# Side-chain swaps in a nanobody against a putative pre-16S rRNA nuclease

Target, a putative pre-16S rRNA nuclease from Bdellovibrionota: MESQFAHRAILAIDYGKKVTGLATYTPEVDPFPLLYGTIPYRSDSELADQIRSIAIDENIEIIVLGLPLLTDGQESKMTKIVRVFAQVLASHLGEDRTIYLQDETLTSYEARERMKNSPSFNFKVDENKVDSVAAAIILEDFMQAGFREKLCKY

Starting nanobody, numbered sequentially: QVQLVESGGGVVQPGRSLRLSCAASGSISSIENMGWYRQAPGKQRELVASILSANDFTNYADSVKGRFTISRDNSKNTMYLQMNSLKPEDTAVYYCYAVDNVDGIDLDDDDDFYWGQGTQVTVSS

Co-folded model of the target and the binder:
Amino acid sequence: MESQFAHRAILAIDYGKKVTGLATYTPEVDPFPLLYGTIPYRSDSELADQIRSIAIDENIEIIVLGLPLLTDGQESKMTKIVRVFAQVLASHLGEDRTIYLQDETLTSYEARERMKNSPSFNFKVDENKVDSVAAAIILEDFMQAGFREKLCKY
Amino acid sequence: QVQLVESGGGVVQPGRSLRLSCAASGSISSIENMGWYRQAPGKQRELVASILSANDFTNYADSVKGRFTISRDNSKNTMYLQMNSLKPEDTAVYYCYAVDNVDGIDLDDDDDFYWGQGTQVTVSS
């Protein structure tokens, strides 16, 4: 199932106009996605540069960017904002890293529910970690789901 | 405010080419991203191609990759979409869009995205 990504480090991104959440996973090395942290938003260009620095430092080959669709699969304004950011990010990362867009409908809700049901979070929502847990959920869905929208450069 | 006017649509046979134009006017010095969406009958609007103003970095939908080319002419403030090897599934209304200041986009405000009126492209035998 995951052989094409075996030993290739993946960074998942939960983009936000206030805070961006990050999670990492290297299939067949890590047992599950790891919370990496968050980045406060200043601009798309600065965020893309910080992600580029992380990708270099962590030897990331694959980027998974959450795409916030409406529950019926239609695009929202936030969907279009994320598509613009995806292009900015691609211009900063160059040709060596592949960007996928992954449907992230309801991932923040799922992140909070996961915390409420987890002994590692003492069964409480930690608001400081919601965004990084959401990024981990995006990464889990990417690894399990058959749908992946690849950002095509040319 | 930014105004966008599309042109170049029409009816063509499969395998032929069209070139769409999107002329921008108004407060255009702040435009950071431009591109094309299309909407076929009964389908949702989809991104076709985009270009960043700062470095002309381009991106394409997988369905048009290798057939369509987005470009711009800064001296005329005009963006182009060269559409080669047209197929019946390319039939749609094509809308150009522009974004000023991607870093200042407010989710509660619709004035960050500017849209043209649309131009019809029909590919049929």

All structures and binding effects here were computed, and only experiments could confirm them.

## CDR1 and CDR2 at the target's Gln87 helix

The first candidate was Phe57Trp, in the binder's CDR2. Phe57 lay against target Gln87, Ala90, Ser91 and Lys153, its backbone hydrogen-bonded to Gln87. The predicted result was a loss of binding. No reliable pose emerged to explain why.

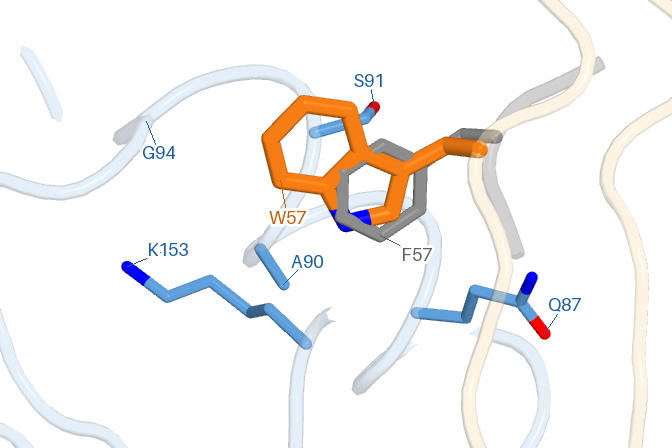
Phe57Trp near target Gln87, Ala90 and Ser91, with the old side chain gray, the new one orange and target residues blue. These views use one predicted model apiece and draw its polar contacts as dashes; only those that persist from model to model count as bonds in the text.

Next came Asn33Phe, in CDR1, where Asn33 touched target Val84 and hydrogen-bonded to Gln87. This swap pushed predicted binding sharply upward and was kept. Phe33 gave up the hydrogen bond but rested on both residues, and binder Tyr97 gained contact with target Lys80. The exposed valine probably suited a nonpolar ring better than an amide.

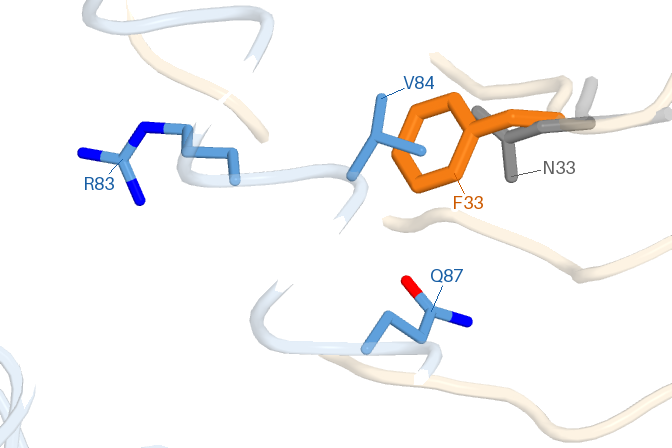
Asn33Phe beside target Val84 and Gln87.

Phe57Trp was then tried alongside Phe33, with Phe57 touching target Gln87, Ala90 and Ser91. The candidate was classed as reducing predicted affinity and was dropped. Trp57 additionally reached target Gly94 and Lys153, but binder Asn59 lost its packing on Gln87 and Tyr97 its packing on Lys80. Those losses may have outweighed the extra reach.

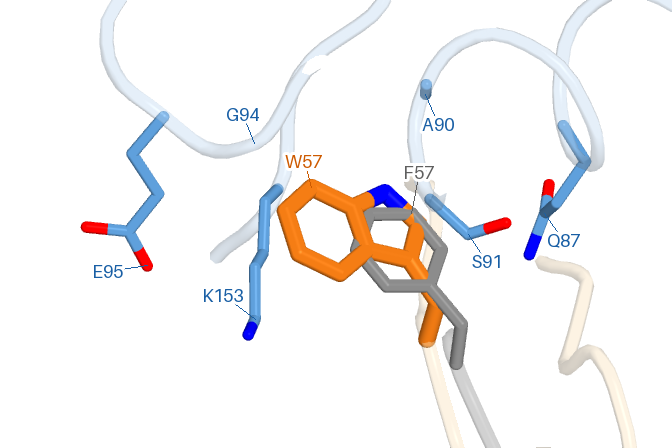
Phe57Trp with target Gln87, Ser91, Gly94 and Lys153.

## CDR3 and its partners across the binding face

Asp106Tyr + Asp109Thr replaced CDR3 residues that each hydrogen-bonded to target Lys77 through the backbone. The best design so far was outperformed in predicted binding, and both swaps were carried forward. Tyr106 settled on target Ile81, Thr109 only grazed Lys77, and binder Asp103 formed new hydrogen bonds along target Ser43 to Ser45. Covering the isoleucine plausibly helped, though neither swap was tested alone.

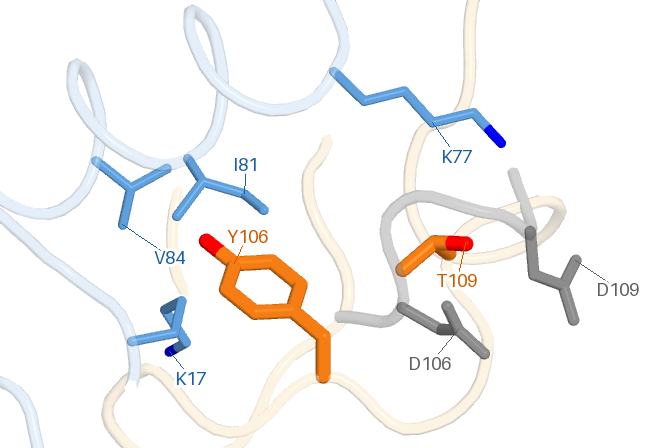
Asp106Tyr + Asp109Thr near target Lys77 and Ile81, with the old binder overlaid on the new pose.

Tyr97Met changed the CDR3 residue lying on target Lys80. The computed result was a large loss of binding, so Tyr97 stayed. Met97 found no lasting contact, and binder Tyr37 lost its packing on target Glu75. A flat ring likely supported the lysine's long side chain better than flexible methionine did.

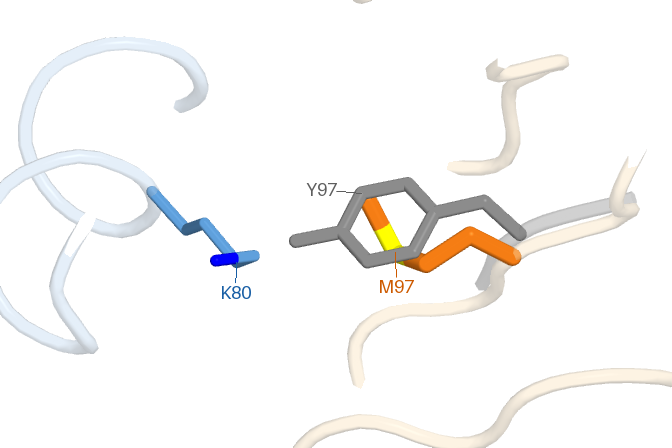
Tyr97Met beside target Lys80.

In Leu52Thr + Val99Leu, the old CDR2 leucine touched target Gln87 and Val88, and the old CDR3 valine touched Val84. The pair drove predicted binding steeply downward and was discarded. The complex could not be modelled with confidence. Less nonpolar cover over Val88 or crowding at Val84 could have been responsible.

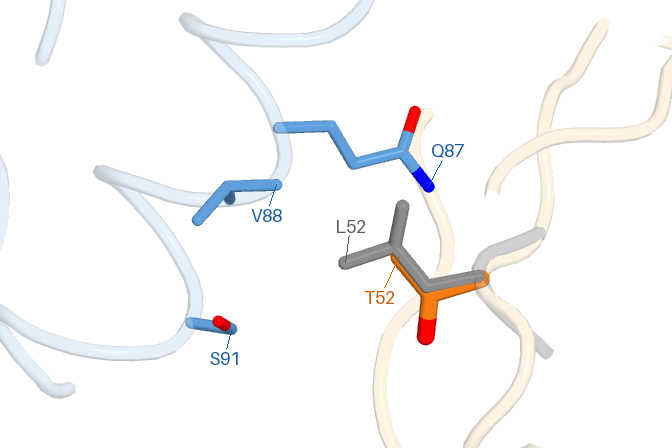
Leu52Thr near target Gln87 and Val88, with the variant overlaid on the earlier design's pose.

Phe33Tyr + Tyr106Asp altered the binder's ring on target Val84 and Gln87 and its ring on Ile81. This candidate fell into the strongly affinity-reducing class of predictions and was set aside. Tyr33 kept the same partners, whereas Asp106 traded Ile81 for a backbone hydrogen bond to target Lys77. Binder Asp103 also rearranged its hydrogen bonds. Losing the Ile81 contact was a likely cost, but the added hydroxyl at 33 may also have mattered.

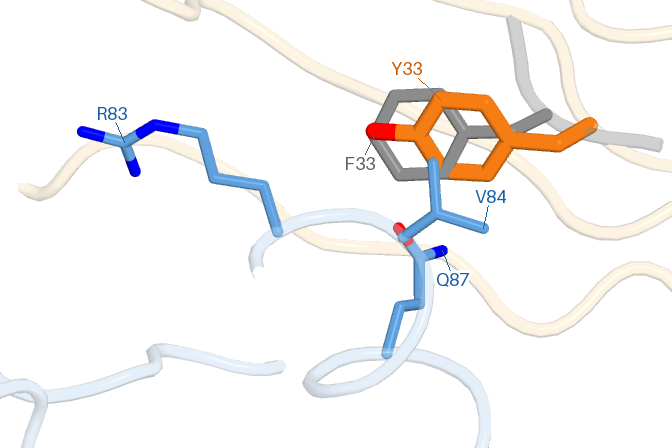
Phe33Tyr with target Arg83, Val84 and Gln87.

## CDR2 along the helix and the target's C-terminal segment

Phe57Trp returned, now in the design carrying Phe33, Tyr106 and Thr109. Here Phe57 touched target Gln87, Ala90, Ser91 and Lys153. The candidate beat the best design so far in predicted binding and replaced it. Trp57 kept the backbone hydrogen bond to Gln87, shifted its packing from that residue to Gly94, and binder Asn55 gained a hydrogen bond to Ser91. The larger ring apparently paid off only once CDR3 had changed, so a swap's value can depend on the rest of the binder.

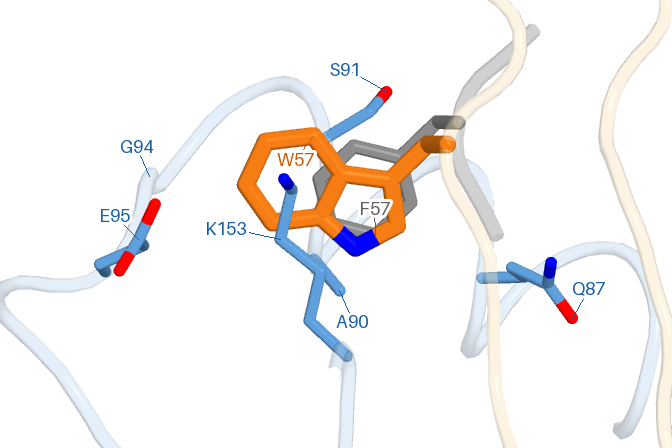
Phe57Trp among target Ala90, Ser91, Gly94 and Lys153.

Trp57Phe + Tyr106Asp undid earlier swaps, at the ring spanning target Ala90, Ser91, Gly94 and Lys153 and the ring on Ile81. The modelled result was a major loss of binding, and both residues were retained. Phe57 no longer reached Gly94 or Lys153, Asp106 left Ile81, and binder Asn55 and Thr58 lost hydrogen bonds. Both candidates restoring Asp106 fared poorly, which suggested that Tyr106 mattered without isolating its effect.

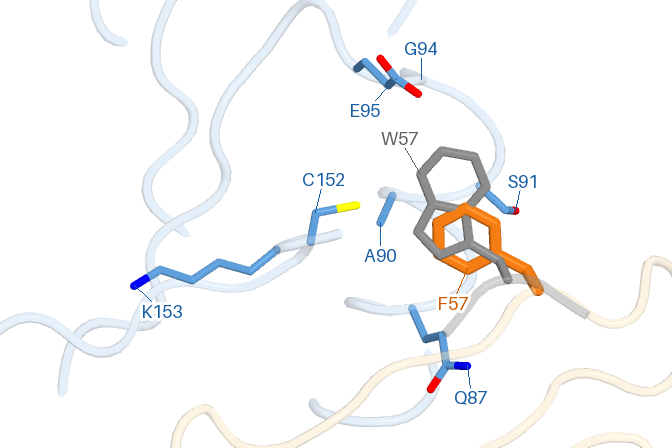
Trp57Phe with target Gln87, Ser91, Gly94 and Lys153.

Ser50Ile changed a CDR2 residue whose backbone and side chain both hydrogen-bonded to target Gln87. Predicted binding dropped sharply, so the serine remained. No dependable pose was found. Isoleucine lacks the hydroxyl and adds branched bulk, which probably left Gln87 crowded and short of a partner.

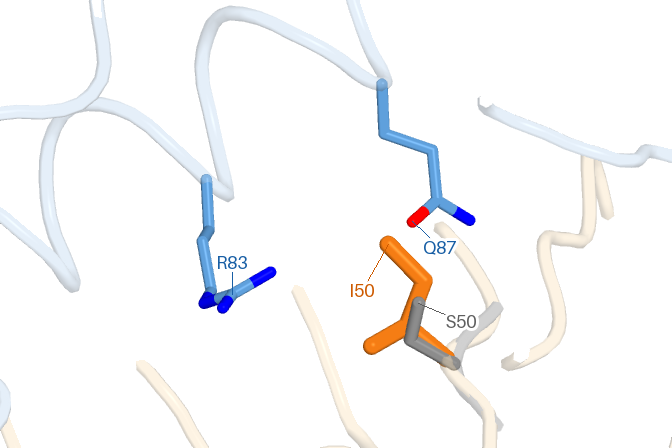
Ser50Ile near target Arg83 and Gln87, with the variant overlaid on the earlier design's pose.

Asn59Ala shortened a CDR2 side chain that touched target Gln87 and Leu151 and hydrogen-bonded to the Cys152 backbone. It was classed as lowering predicted affinity and was not kept. Ala59 preserved the packing but lost the hydrogen bond, the likely source of the penalty.

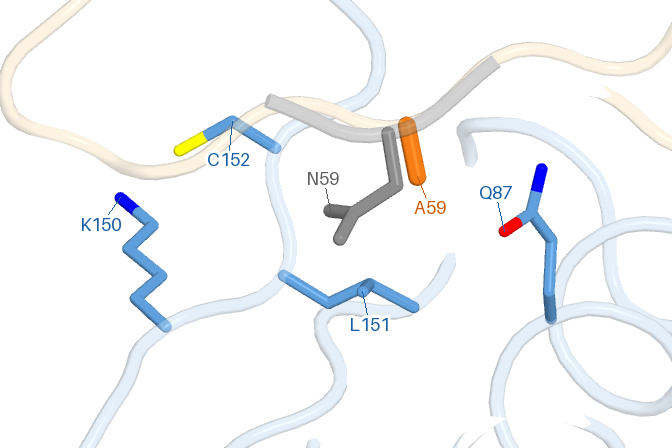
Asn59Ala with target Gln87, Leu151 and Cys152.

Asn55Thr replaced the CDR2 residue hydrogen-bonded to target Ser91. The candidate roughly matched the best design so far in predicted binding, and Asn55 stayed. Thr55 merely brushed Ser91, while binder Asp112 gained a salt bridge to target Lys77. Either the hydrogen bond contributed little or the new bridge offset its loss.

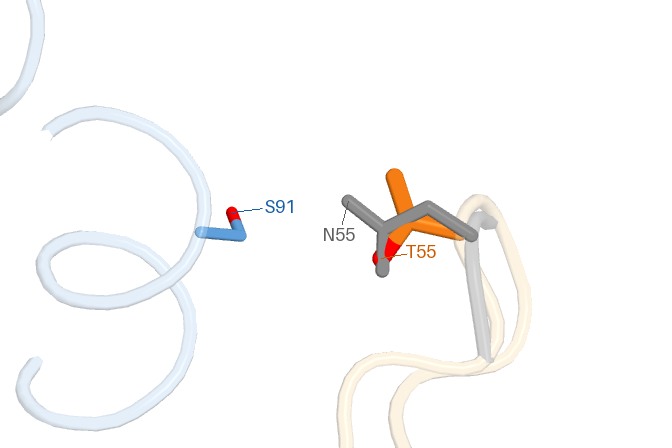
Asn55Thr beside target Ser91.

## Charged and nonpolar contacts in the three loops

Asp108Thr removed the CDR3 carboxylate that formed a salt bridge with target Lys77. The prediction was a severe loss of binding, so Asp108 was retained. The pose became uncertain. Neutral threonine cannot make that bridge, which may have held the loop in place.

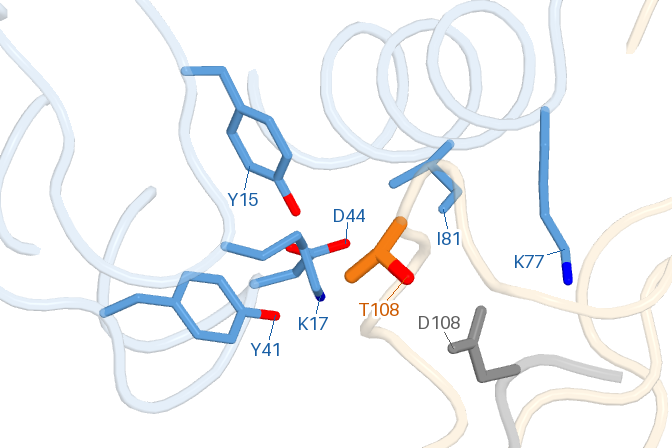
Asp108Thr near target Lys17, Lys77 and Ile81, with the variant overlaid on the earlier design's pose.

Asn59Asp revisited the CDR2 amide that touched target Gln87 and Leu151 and bonded to the Cys152 backbone. It sent predicted binding far downward and was rejected. No trustworthy pose resulted. Like alanine, aspartate lacks the amide's hydrogen-bond donor, and placing a charge in this contact may explain why it fared worse still.

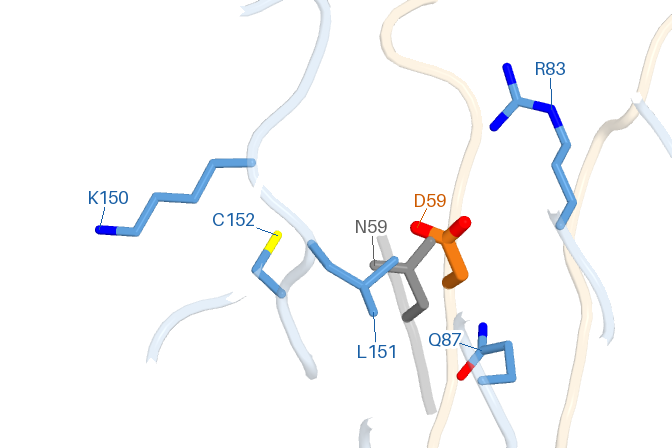
Asn59Asp with target Gln87, Leu151 and Cys152.

Phe33Thr + Ile105Thr replaced the CDR1 ring on target Val84 and Gln87 and a CDR3 residue that only skimmed target Lys17, Tyr41 and Arg42. The pair was classed as greatly reducing predicted affinity and was dropped. Its placement on the target was unresolved. Given the earlier gain from Asn33Phe, losing the ring was the likelier cause, though Ile105Thr could have contributed.

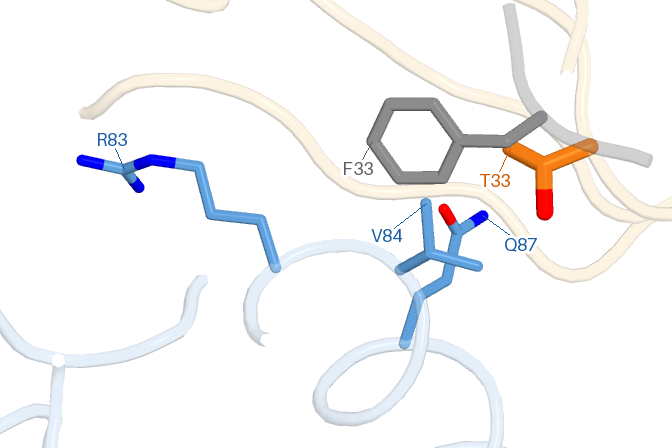
Phe33Thr near target Val84 and Gln87.

## The assembled interface

The best design overall carried Asn33Phe + Phe57Trp + Asp106Tyr + Asp109Thr. Its interface was modelled with confidence, and it was predicted to bind far better than the starting nanobody.

Final sequence: QVQLVESGGGVVQPGRSLRLSCAASGSISSIEFMGWYRQAPGKQRELVASILSANDWTNYADSVKGRFTISRDNSKNTMYLQMNSLKPEDTAVYYCYAVDNVDGIYLDTDDDFYWGQGTQVTVSS

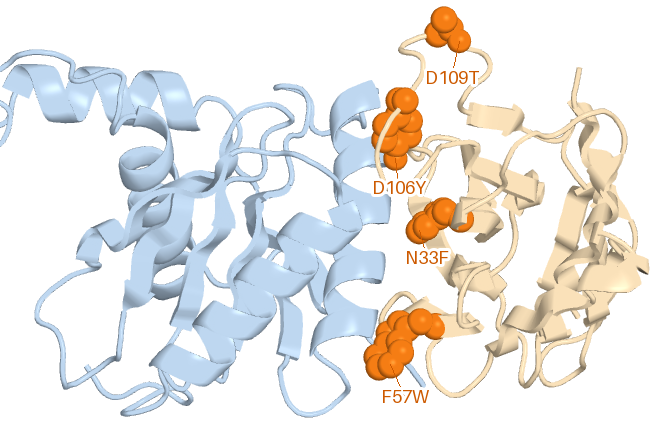
The final complex, with the target pale blue, the binder pale orange and side chains that differ from the start as orange spheres.

The predictions favored aromatic cover along the target's helical face: binder Phe33 on Val84 and Gln87, Tyr97 on Lys80, and probably Tyr106 on Ile81. Tryptophan at 57, reaching Gly94 and Lys153, was favored only with Tyr106 and Thr109 present. Binder Leu52 and Val99 supplied aliphatic packing on the same helix.

They also favored specific polar partners: a small hydroxyl at binder position 50 for target Gln87, a neutral amide at 59 for the Cys152 backbone, and a carboxylate at 108 for Lys77. Position 55 tolerated threonine. The changes to avoid were bulk at 50, shortening or charging 59, neutralizing 108, methionine at 97 and, less certainly because they came in pairs, small polar residues at 33, 52 or 106.